Redesigning a nanobody's loops against a Bacillota glyoxalase

The target, a glyoxalase from Bacillota: MDKHIDECAKVFLRDQKQLFDEPVAYDLDEAKEFLEDCMAVYCKDIKELREVMDDEGMDVSELSNDELLEQLEVFKLDNGGYFFVEG

The starting nanobody: QVQLVETGGGLVQPGGSLRLSCTASGFTSRLAVLNWVRQAPGKGLEWLSGIEGYRGTISYADSVKGRFTISRDNAKNTLYLQMNSLQPDDTAVYFCARNKKPTLSSDLSAMAYWGQGTQVTVSS

In silico complex, binder last:
């Protein structure tokens, strides 16, 4: 269960233009639905983010930490932490 | 880094069929928009079809609508193009391409990663 779903959904609702030219979510409920549909993952730090992306089969071994954070599927939370959107 | 490799091209007679495959490796994404694009001899690039990852929305260029079918298998990181009723003017190098964003677009500037292409030749 994602204890951080409300926080992640707020950020996604605000920042989804990073991924999509047109919104896929117009309110908080739709943003939560999107994150649940895509099985988005909260990560407390870059180490967890790298582990999650590797577990999803992504080859991130060549990416620096800065390059990892520049990926379009990675979102930064306001108080630290991250979430990863893959589907 | 994303690597895209097309296979399945070849020589086929008019009216025939081919199925192209494109296997993605490296930094892949199930949300990615994947496309088929072709370049006929002496011509520019022509977008043919794209498939969106999130909702599975598919779009086709008018020139291939009804004859070509795009599909994807995310478990295999593979994009397909089934080409039916092939004619000589379908002769081209066929490329798969991935968009910068997971937003469906026929604009070639939207595409960040490209394969090296596979030759399809339609001739008697």
């Amino acid at each position: 269960m994602d204890k951080h779903i409300d926080e992640c959904a707020k950020v996604f609702l605000r920042d989804q233009k990073q991924l999509f030219d047109e919104p896929v979510a117009y309110d908080l409920d739709e943003a939560k639905e999107f994150l649940e549909d895509c099985m988005a993952v909260y990560c407390k730090d870059i180490k967890e983010l790298r582990e999650v992306m590797d577990d999803e089969g992504m080859d991130v071994s060549e990416l620096s930490n800065d390059e990892l954070l520049e990926q379009l599927e990675v979102f930064k939370l306001d108080n630290g932490g991250y979430f990863f959107v893959e589907g | 880094q994303v690597q895209l490799v097309e296979t399945g091209g070849g020589l086929v007679q008019p009216g025939g069929s081919l199925r192209l495959s494109c296997t993605a490796s490296g930094f892949t994404s199930r949300l990615a928009v994947l496309n088929w694009v072709r370049q006929a001899p002496g011509k520019g690039l022509e977008w043919l079809s794209g498939i969106e990852g999130y909702r599975g929305t598919i779009s086709y260029a008018d020139s291939v609508k009804g004859r070509f079918t795009i599909s994807r298998d995310n478990a295999k990181n593979t994009l397909y193009l089934q080409m039916n009723s092939l004619q000589p003017d379908d002769t081209a190098v066929y490329f798969c391409a991935r968009n910068k964003k997971p937003t469906l677009s026929s604009d070639l500037s939207a595409m960040a990663y490209w394969g090296q292409g596979t030759q399809v030749t339609v001739s008697s």

The target site takes in K17 to V24, a helical patch around F34 and C38, E56 to D59, L72 and E73, and the tail from F84 to G87. It mixes acidic and hydrophobic side chains. All structures and outcomes here are computed, with no experiment behind them. Each chain is numbered sequentially, not by an antibody scheme, and every change is in the binder.

Problem: The starting design, our first running best, has no reliable pose from which to read contacts. Can T28I in CDR1 with K101T in CDR3 be regarded as beneficial?

Solution: No, the pair is predicted to be detrimental. The mutant has no reliable pose either, so contacts cannot explain why.

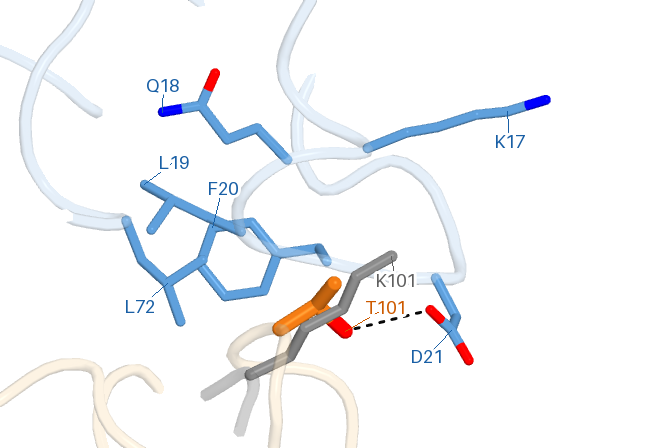
K101T near target K17, L19 and D21, with the old side chain gray, the new one orange and target residues blue. Dashes in these pictures mark polar contacts in a single prediction; the discussion ignores those that don't recur across predictions.

Problem: Can you tell me whether L31I in CDR1 with K101G damages the interface?

Solution: Yes, predicted binding suffers. Losing a positive charge may be costly against an acidic target, but the placement remains too uncertain to say.

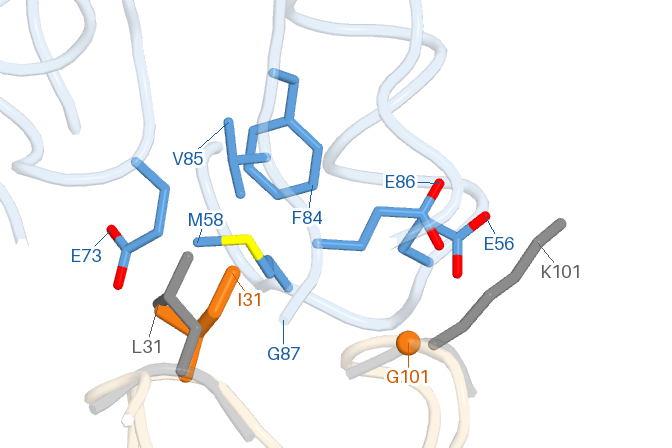
L31I and K101G, with the binders overlaid, near target E73, V85 and E86.

Problem: Should I expect R30L in CDR1 with Y54L in CDR2 to boost binding?

Solution: No, expect a decline. Two hydrogen-bonding side chains become plain hydrocarbon, and no trustworthy pose emerges to show which matters.

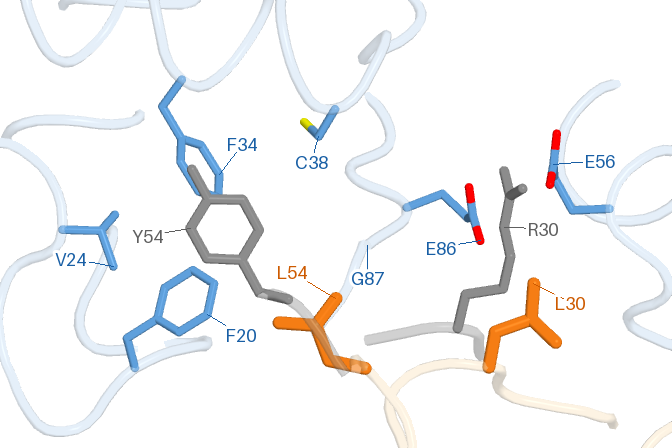
R30L and Y54L near target F20, F34 and E56.

Problem: Would F27M with R30L, both in CDR1, disrupt binding?

Solution: Yes, modelled binding weakens, again without a clear pose. R30L is common to two losses, though never tested alone.

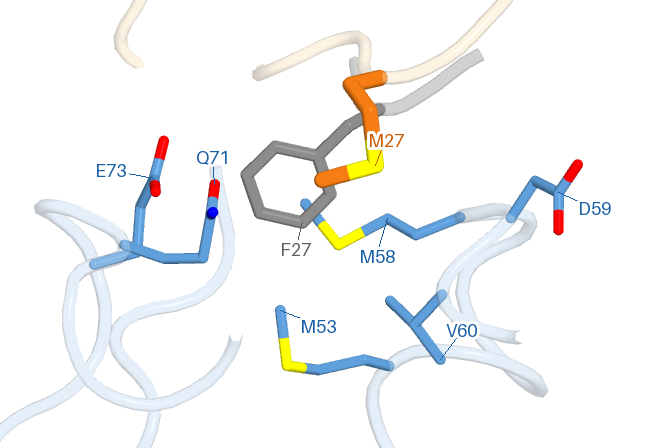
F27M near target M58, D59 and Q71.

Problem: Can F27V with K100L in CDR3 be regarded as beneficial?

Solution: Yes, it is predicted to be beneficial, and this mutant becomes the running best. A pose emerges in which V27 grazes target M58, D59, L63 and Q71, and L100 brushes target L72. Leucine may suit that hydrophobic neighbour better than lysine, but such light contacts explain little.

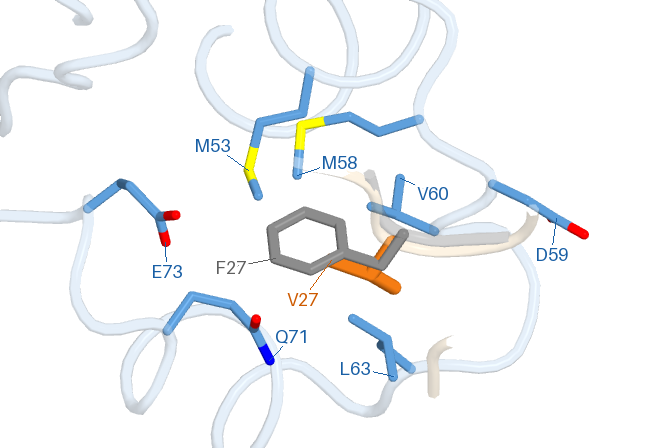
F27V near target M58, L63 and Q71.

Problem: L31 rests against target V85 and E86, and P102 in CDR3 against target L19 and F20. Does L31I with P102Y damage the interface?

Solution: No, predicted binding holds about level, and neither change is kept. I31 meets target C38 and G87. Y102 keeps proline's partners, touches and hydrogen-bonds to target E73, and pairs backbones with target L19. Two lost hydrogen bonds, from binder G26 to target D59 and binder S29 to target E73, may offset these gains.

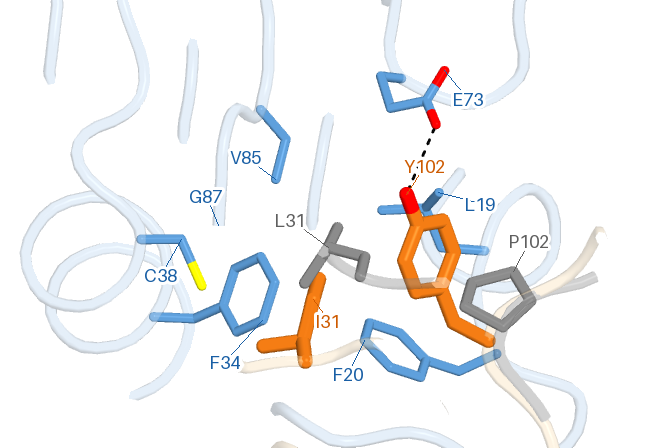
L31I and P102Y near target L19, F20, C38 and E73.

Problem: G26 in CDR1 shares a backbone hydrogen bond with target D59, and L31 lies against target V85 and E86. Should I expect G26K with L31I to boost binding?

Solution: No, expect a steep decline and no dependable pose. L31I is tolerated alongside P102Y, so suspicion falls on losing glycine, whose flexibility the loop may need.

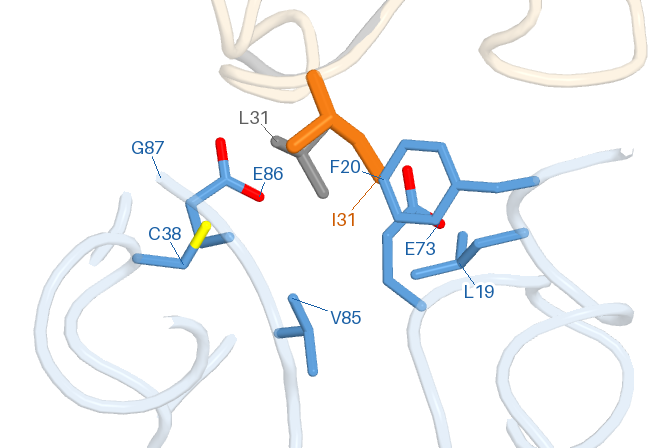
L31I, overlaid on the earlier pose, near target C38, V85 and E86.

Problem: P102 contacts target L19 and F20, while T103 sits against target D21 and hydrogen-bonds to its backbone. Would P102Y with T103S disrupt binding?

Solution: No, it enhances predicted binding, and both changes join the running best. Y102 keeps proline's contacts and again bonds to target E73 and the L19 backbone, while S103 preserves threonine's contacts. The pose shifts: binder Y54 gains contact with target D37, binder R55 bonds to the target V24 backbone, and binder G26 and S29 lose their hydrogen bonds. Tyrosine offers a backbone NH and a hydroxyl that proline lacks, which plausibly helps, though its earlier tie suggests that the accompanying change matters too.

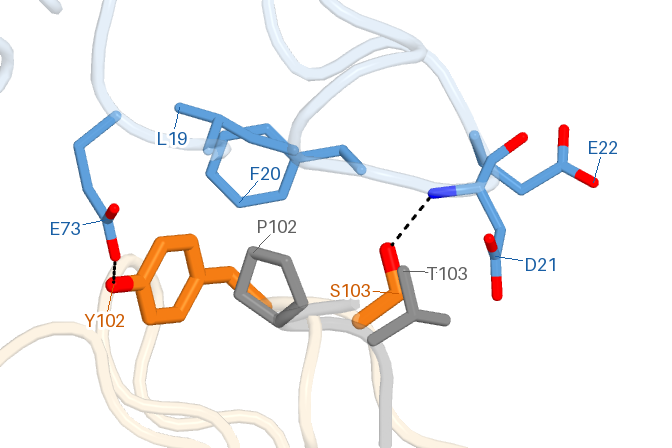
P102Y and T103S near target L19, F20, D21 and E73.

Problem: R55 touches target V24 and bonds to its backbone. K101 bonds to the target K17 backbone, lies along L19 and forms a salt bridge with D21. Can R55K with K101Y be regarded as beneficial?

Solution: No, it is computed to be detrimental. K55 makes no lasting contact, and Y101 lies against target Q18, L19, D21 and L72 without lysine's polar bonds. The shifted pose restores the bonds from binder G26 and S29 and pairs binder R30 with target E56, apparently too little compensation.

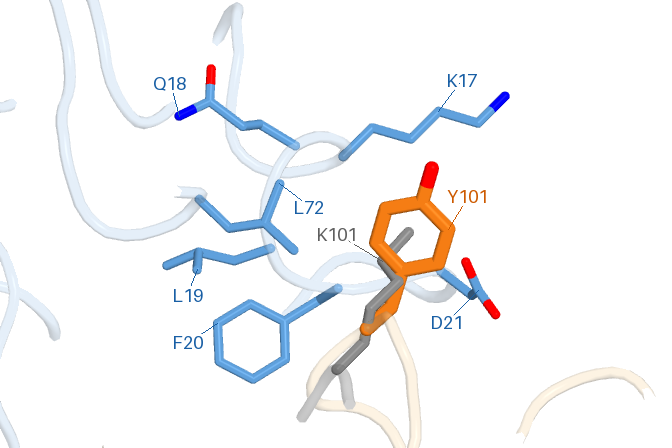
K101Y near target K17, L19 and D21.

Problem: S29 grazes target G87, and L31 nestles against target C38 and G87. Can you tell me whether S29T with L31W damages the interface?

Solution: Yes, predicted binding suffers badly, and the pose becomes uncertain. Tryptophan may be too bulky for leucine's place between helix and tail.

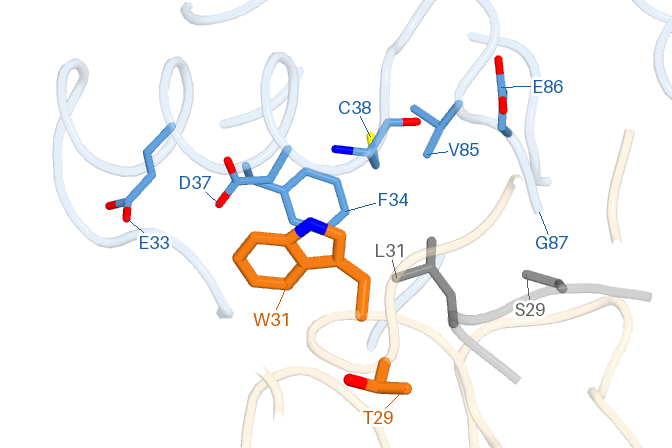
L31W and S29T near target F34, C38 and G87.

Problem: L100 now leans on target L72, and S103 touches target D21 and bonds to its backbone. Should I expect L100A with S103T to boost binding?

Solution: No, expect a decline. A100 hardly reaches target L72, while T103 keeps serine's contacts. Lost hydrophobic packing is a likely cause, though threonine may contribute.

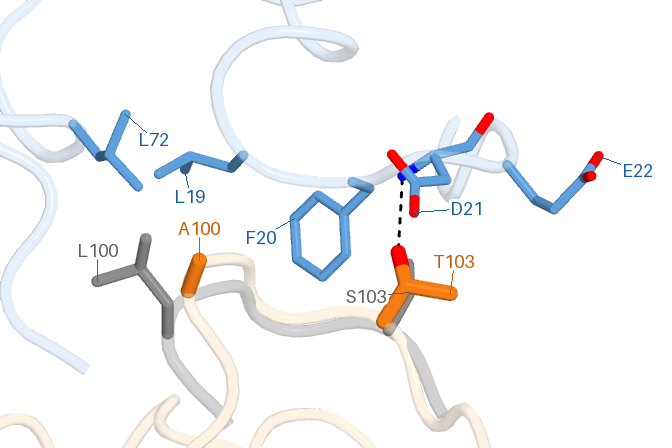
S103T and L100A near target D21 and L72.

Problem: R55 holds target V24, and K101 engages target K17, L19 and D21. Would R55Y with K101Q disrupt binding?

Solution: Yes, modelled binding is severely disrupted. Y55 touches target V24 without the hydrogen bond, and Q101 only skims target Q18, L19, D21 and L72. Binder Y54 loses packing against target D37, while binder Y102 gains some against target E73. Neutral glutamine cannot form the salt bridge, probably a major cost.

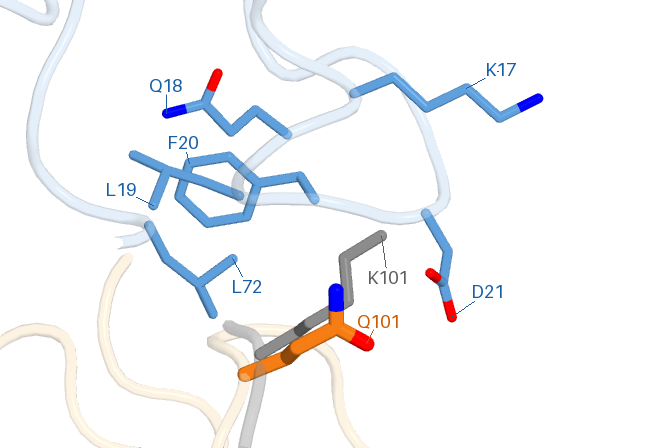
K101Q near target K17, L19 and D21.

Problem: V27 rests on target M58, and S103 bonds to the target D21 backbone. Can V27E with S103L be regarded as beneficial?

Solution: No, it is predicted to be highly detrimental, leaving no credible pose. Glutamate brings negative charge to an acidic surface, and leucine removes a hydroxyl while adding bulk. Either could be responsible.

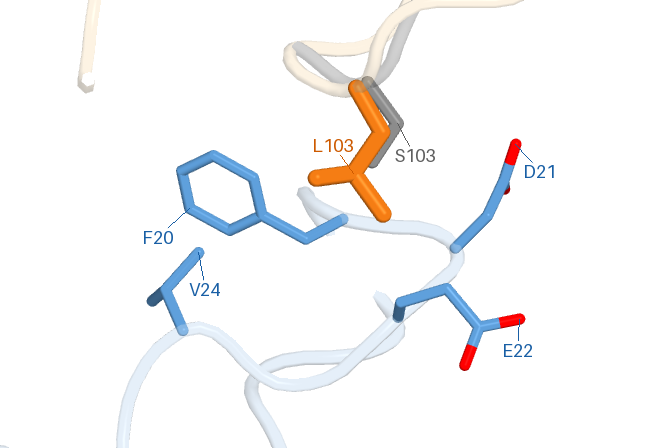
S103L, overlaid on the earlier pose, near target F20, D21 and E22.

Problem: R30 lightly touches target D37 and G87. Y54 lies against target V24, F34 and D37, hydrogen-bonding to the last. Does R30Y with Y54T damage the interface?

Solution: Yes, predicted binding suffers greatly, and the binder cannot be placed with confidence. Threonine is probably too short to replace the ring, and losing arginine's charge may add to the harm.

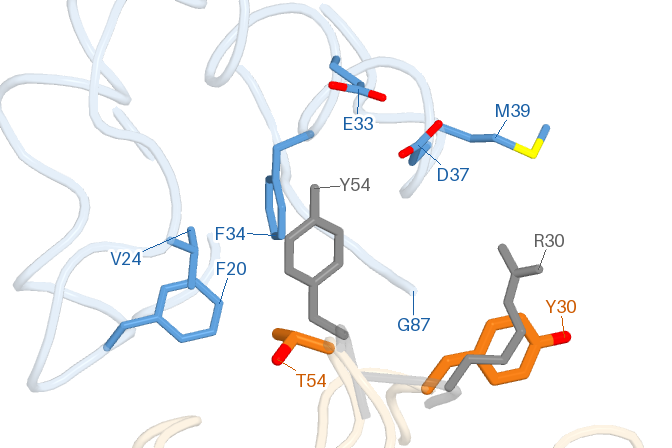
Y54T and R30Y near target V24, F34 and D37.

Problem: V27 contacts target M58, and S29 just reaches target G87. Should I expect V27Y with S29T to boost binding?

Solution: No, expect little difference, so the running best stays. Y27 spreads over target E56, M58, E73 and F84, T29 bonds to the target E86 backbone, and binder Y102 settles against target E73. Why these extra contacts bring no gain is unclear.

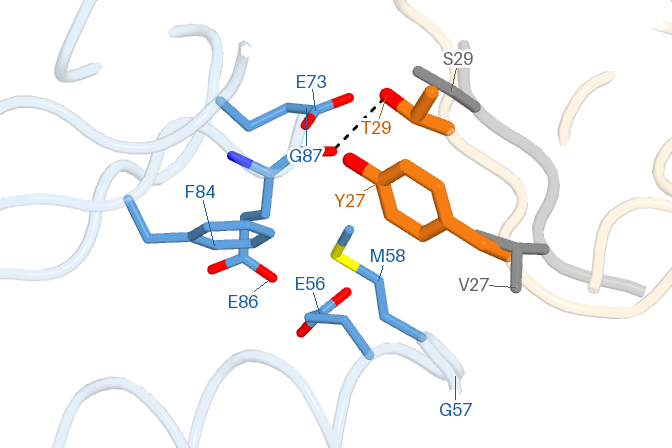
V27Y and S29T near target M58, F84 and E86.

Problem: R55 bonds to the target V24 backbone, and K101 pairs with target D21. Would R55D with K101Q disrupt binding?

Solution: Yes, computed binding falls sharply, with no reliable pose. Removing two positive charges and adding a negative one likely makes a poor match for this acidic stretch.

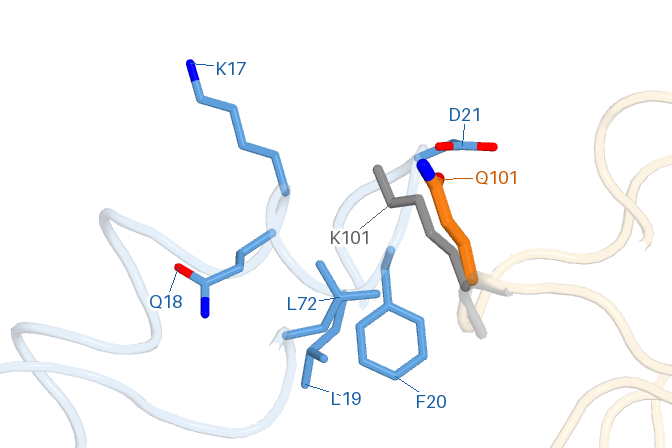
K101Q, overlaid on the earlier pose, near target K17, L19 and D21.

Problem: V27 sits on target M58, and L31 on target C38 and G87. Can V27M with L31K be regarded as beneficial?

Solution: No, it is predicted to be detrimental. In a shifted pose, M27 meets target M58, L63 and Q71, K31 meets target E86 and G87, and binder R30 forms a salt bridge with target E56. Binder Y54 trades target V24 and D37 for F20 and the E86 backbone. Lysine may suit leucine's niche poorly, unsettling the nearby contacts.

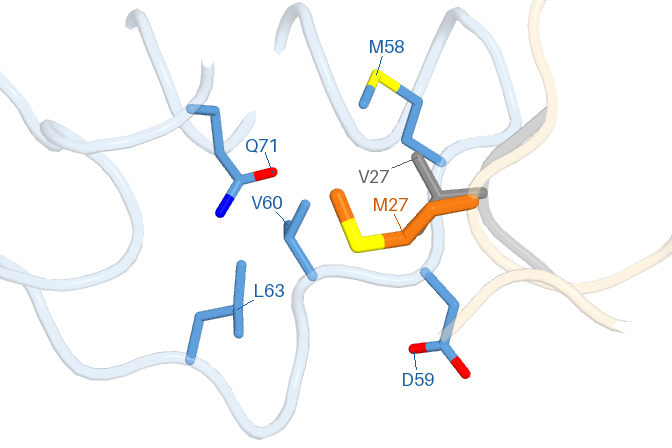
V27M, with the binders overlaid, near target M58, L63 and Q71.

Problem: S29 brushes target G87, and R55 touches and bonds to target V24. Can you tell me whether S29W with R55Y damages the interface?

Solution: No, predicted binding holds, though neither change is kept. W29 still only brushes target G87, Y55 rests on target V24, and binder V27 leaves target M58. This tolerance of R55Y points to K101Q as the likelier cause of their earlier joint loss.

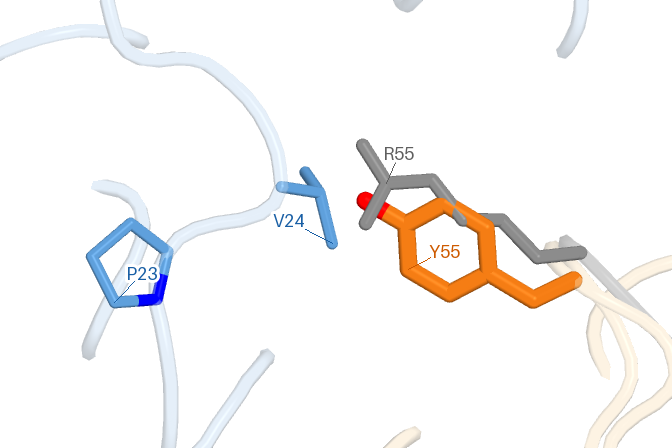
R55Y near target P23 and V24.

Problem: V27 lies against target M58, and S29 has only its faint contact with target G87. Should I expect V27F with S29R to boost binding?

Solution: Yes, a boost is predicted, and both changes are kept. F27, the starting residue restored, covers target E56, M58, E73 and F84. R29 forms a salt bridge with target E73, bonds to the V85 and E86 backbone and lies along E86. Binder Y102 also gains packing against target E73. Tyrosine at 27 covers the same patch without a gain, so arginine is the likelier contributor, though it is not tested alone.

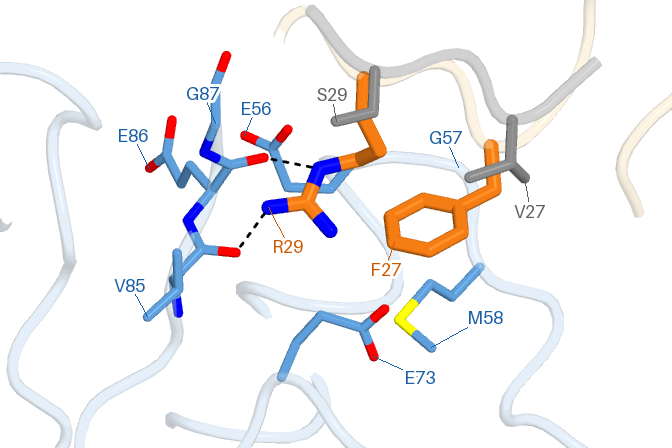
V27F and S29R near target M58, E73, V85 and E86.

The overall best is this last mutant, which differs from the start by S29R, K100L, P102Y and T103S: QVQLVETGGGLVQPGGSLRLSCTASGFTRRLAVLNWVRQAPGKGLEWLSGIEGYRGTISYADSVKGRFTISRDNAKNTLYLQMNSLQPDDTAVYFCARNLKYSLSSDLSAMAYWGQGTQVTVSS

It is predicted to bind far better than the start, with moderate confidence in the modelled interface.

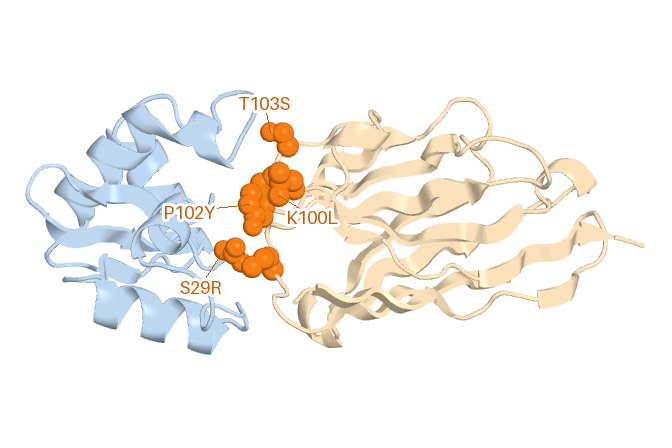
The final complex, with the target pale blue, the binder pale orange and side chains that differ from the start as orange spheres.

The predictions favor a binder that meets this target's acids with well-placed positive charges and covers the hydrophobic patches between them. In CDR3, that means leucine at 100 against target L72, lysine at 101 paired with target D21, tyrosine at 102 spanning target L19, F20 and E73, and a small hydroxyl side chain at 103 for the target D21 backbone. In CDR1, they favor arginine at 29 between target E73 and the tail, together with phenylalanine at 27 over target M58 and F84. Arginine stays at 30, bonding to the target D37 backbone, and leucine at 31, against target F34, C38 and G87. In CDR2, tyrosine at 54 provides both packing and a hydrogen bond to target D37, while arginine at 55 bonds to the target V24 backbone but appears more replaceable.

Because the changes come in pairs, the warnings are inferences. The predictions argue against replacing binder K101 or G26, adding acids at 27 or 55, shrinking 54 or 100, and putting bulk at 103 or bulk or charge at 31.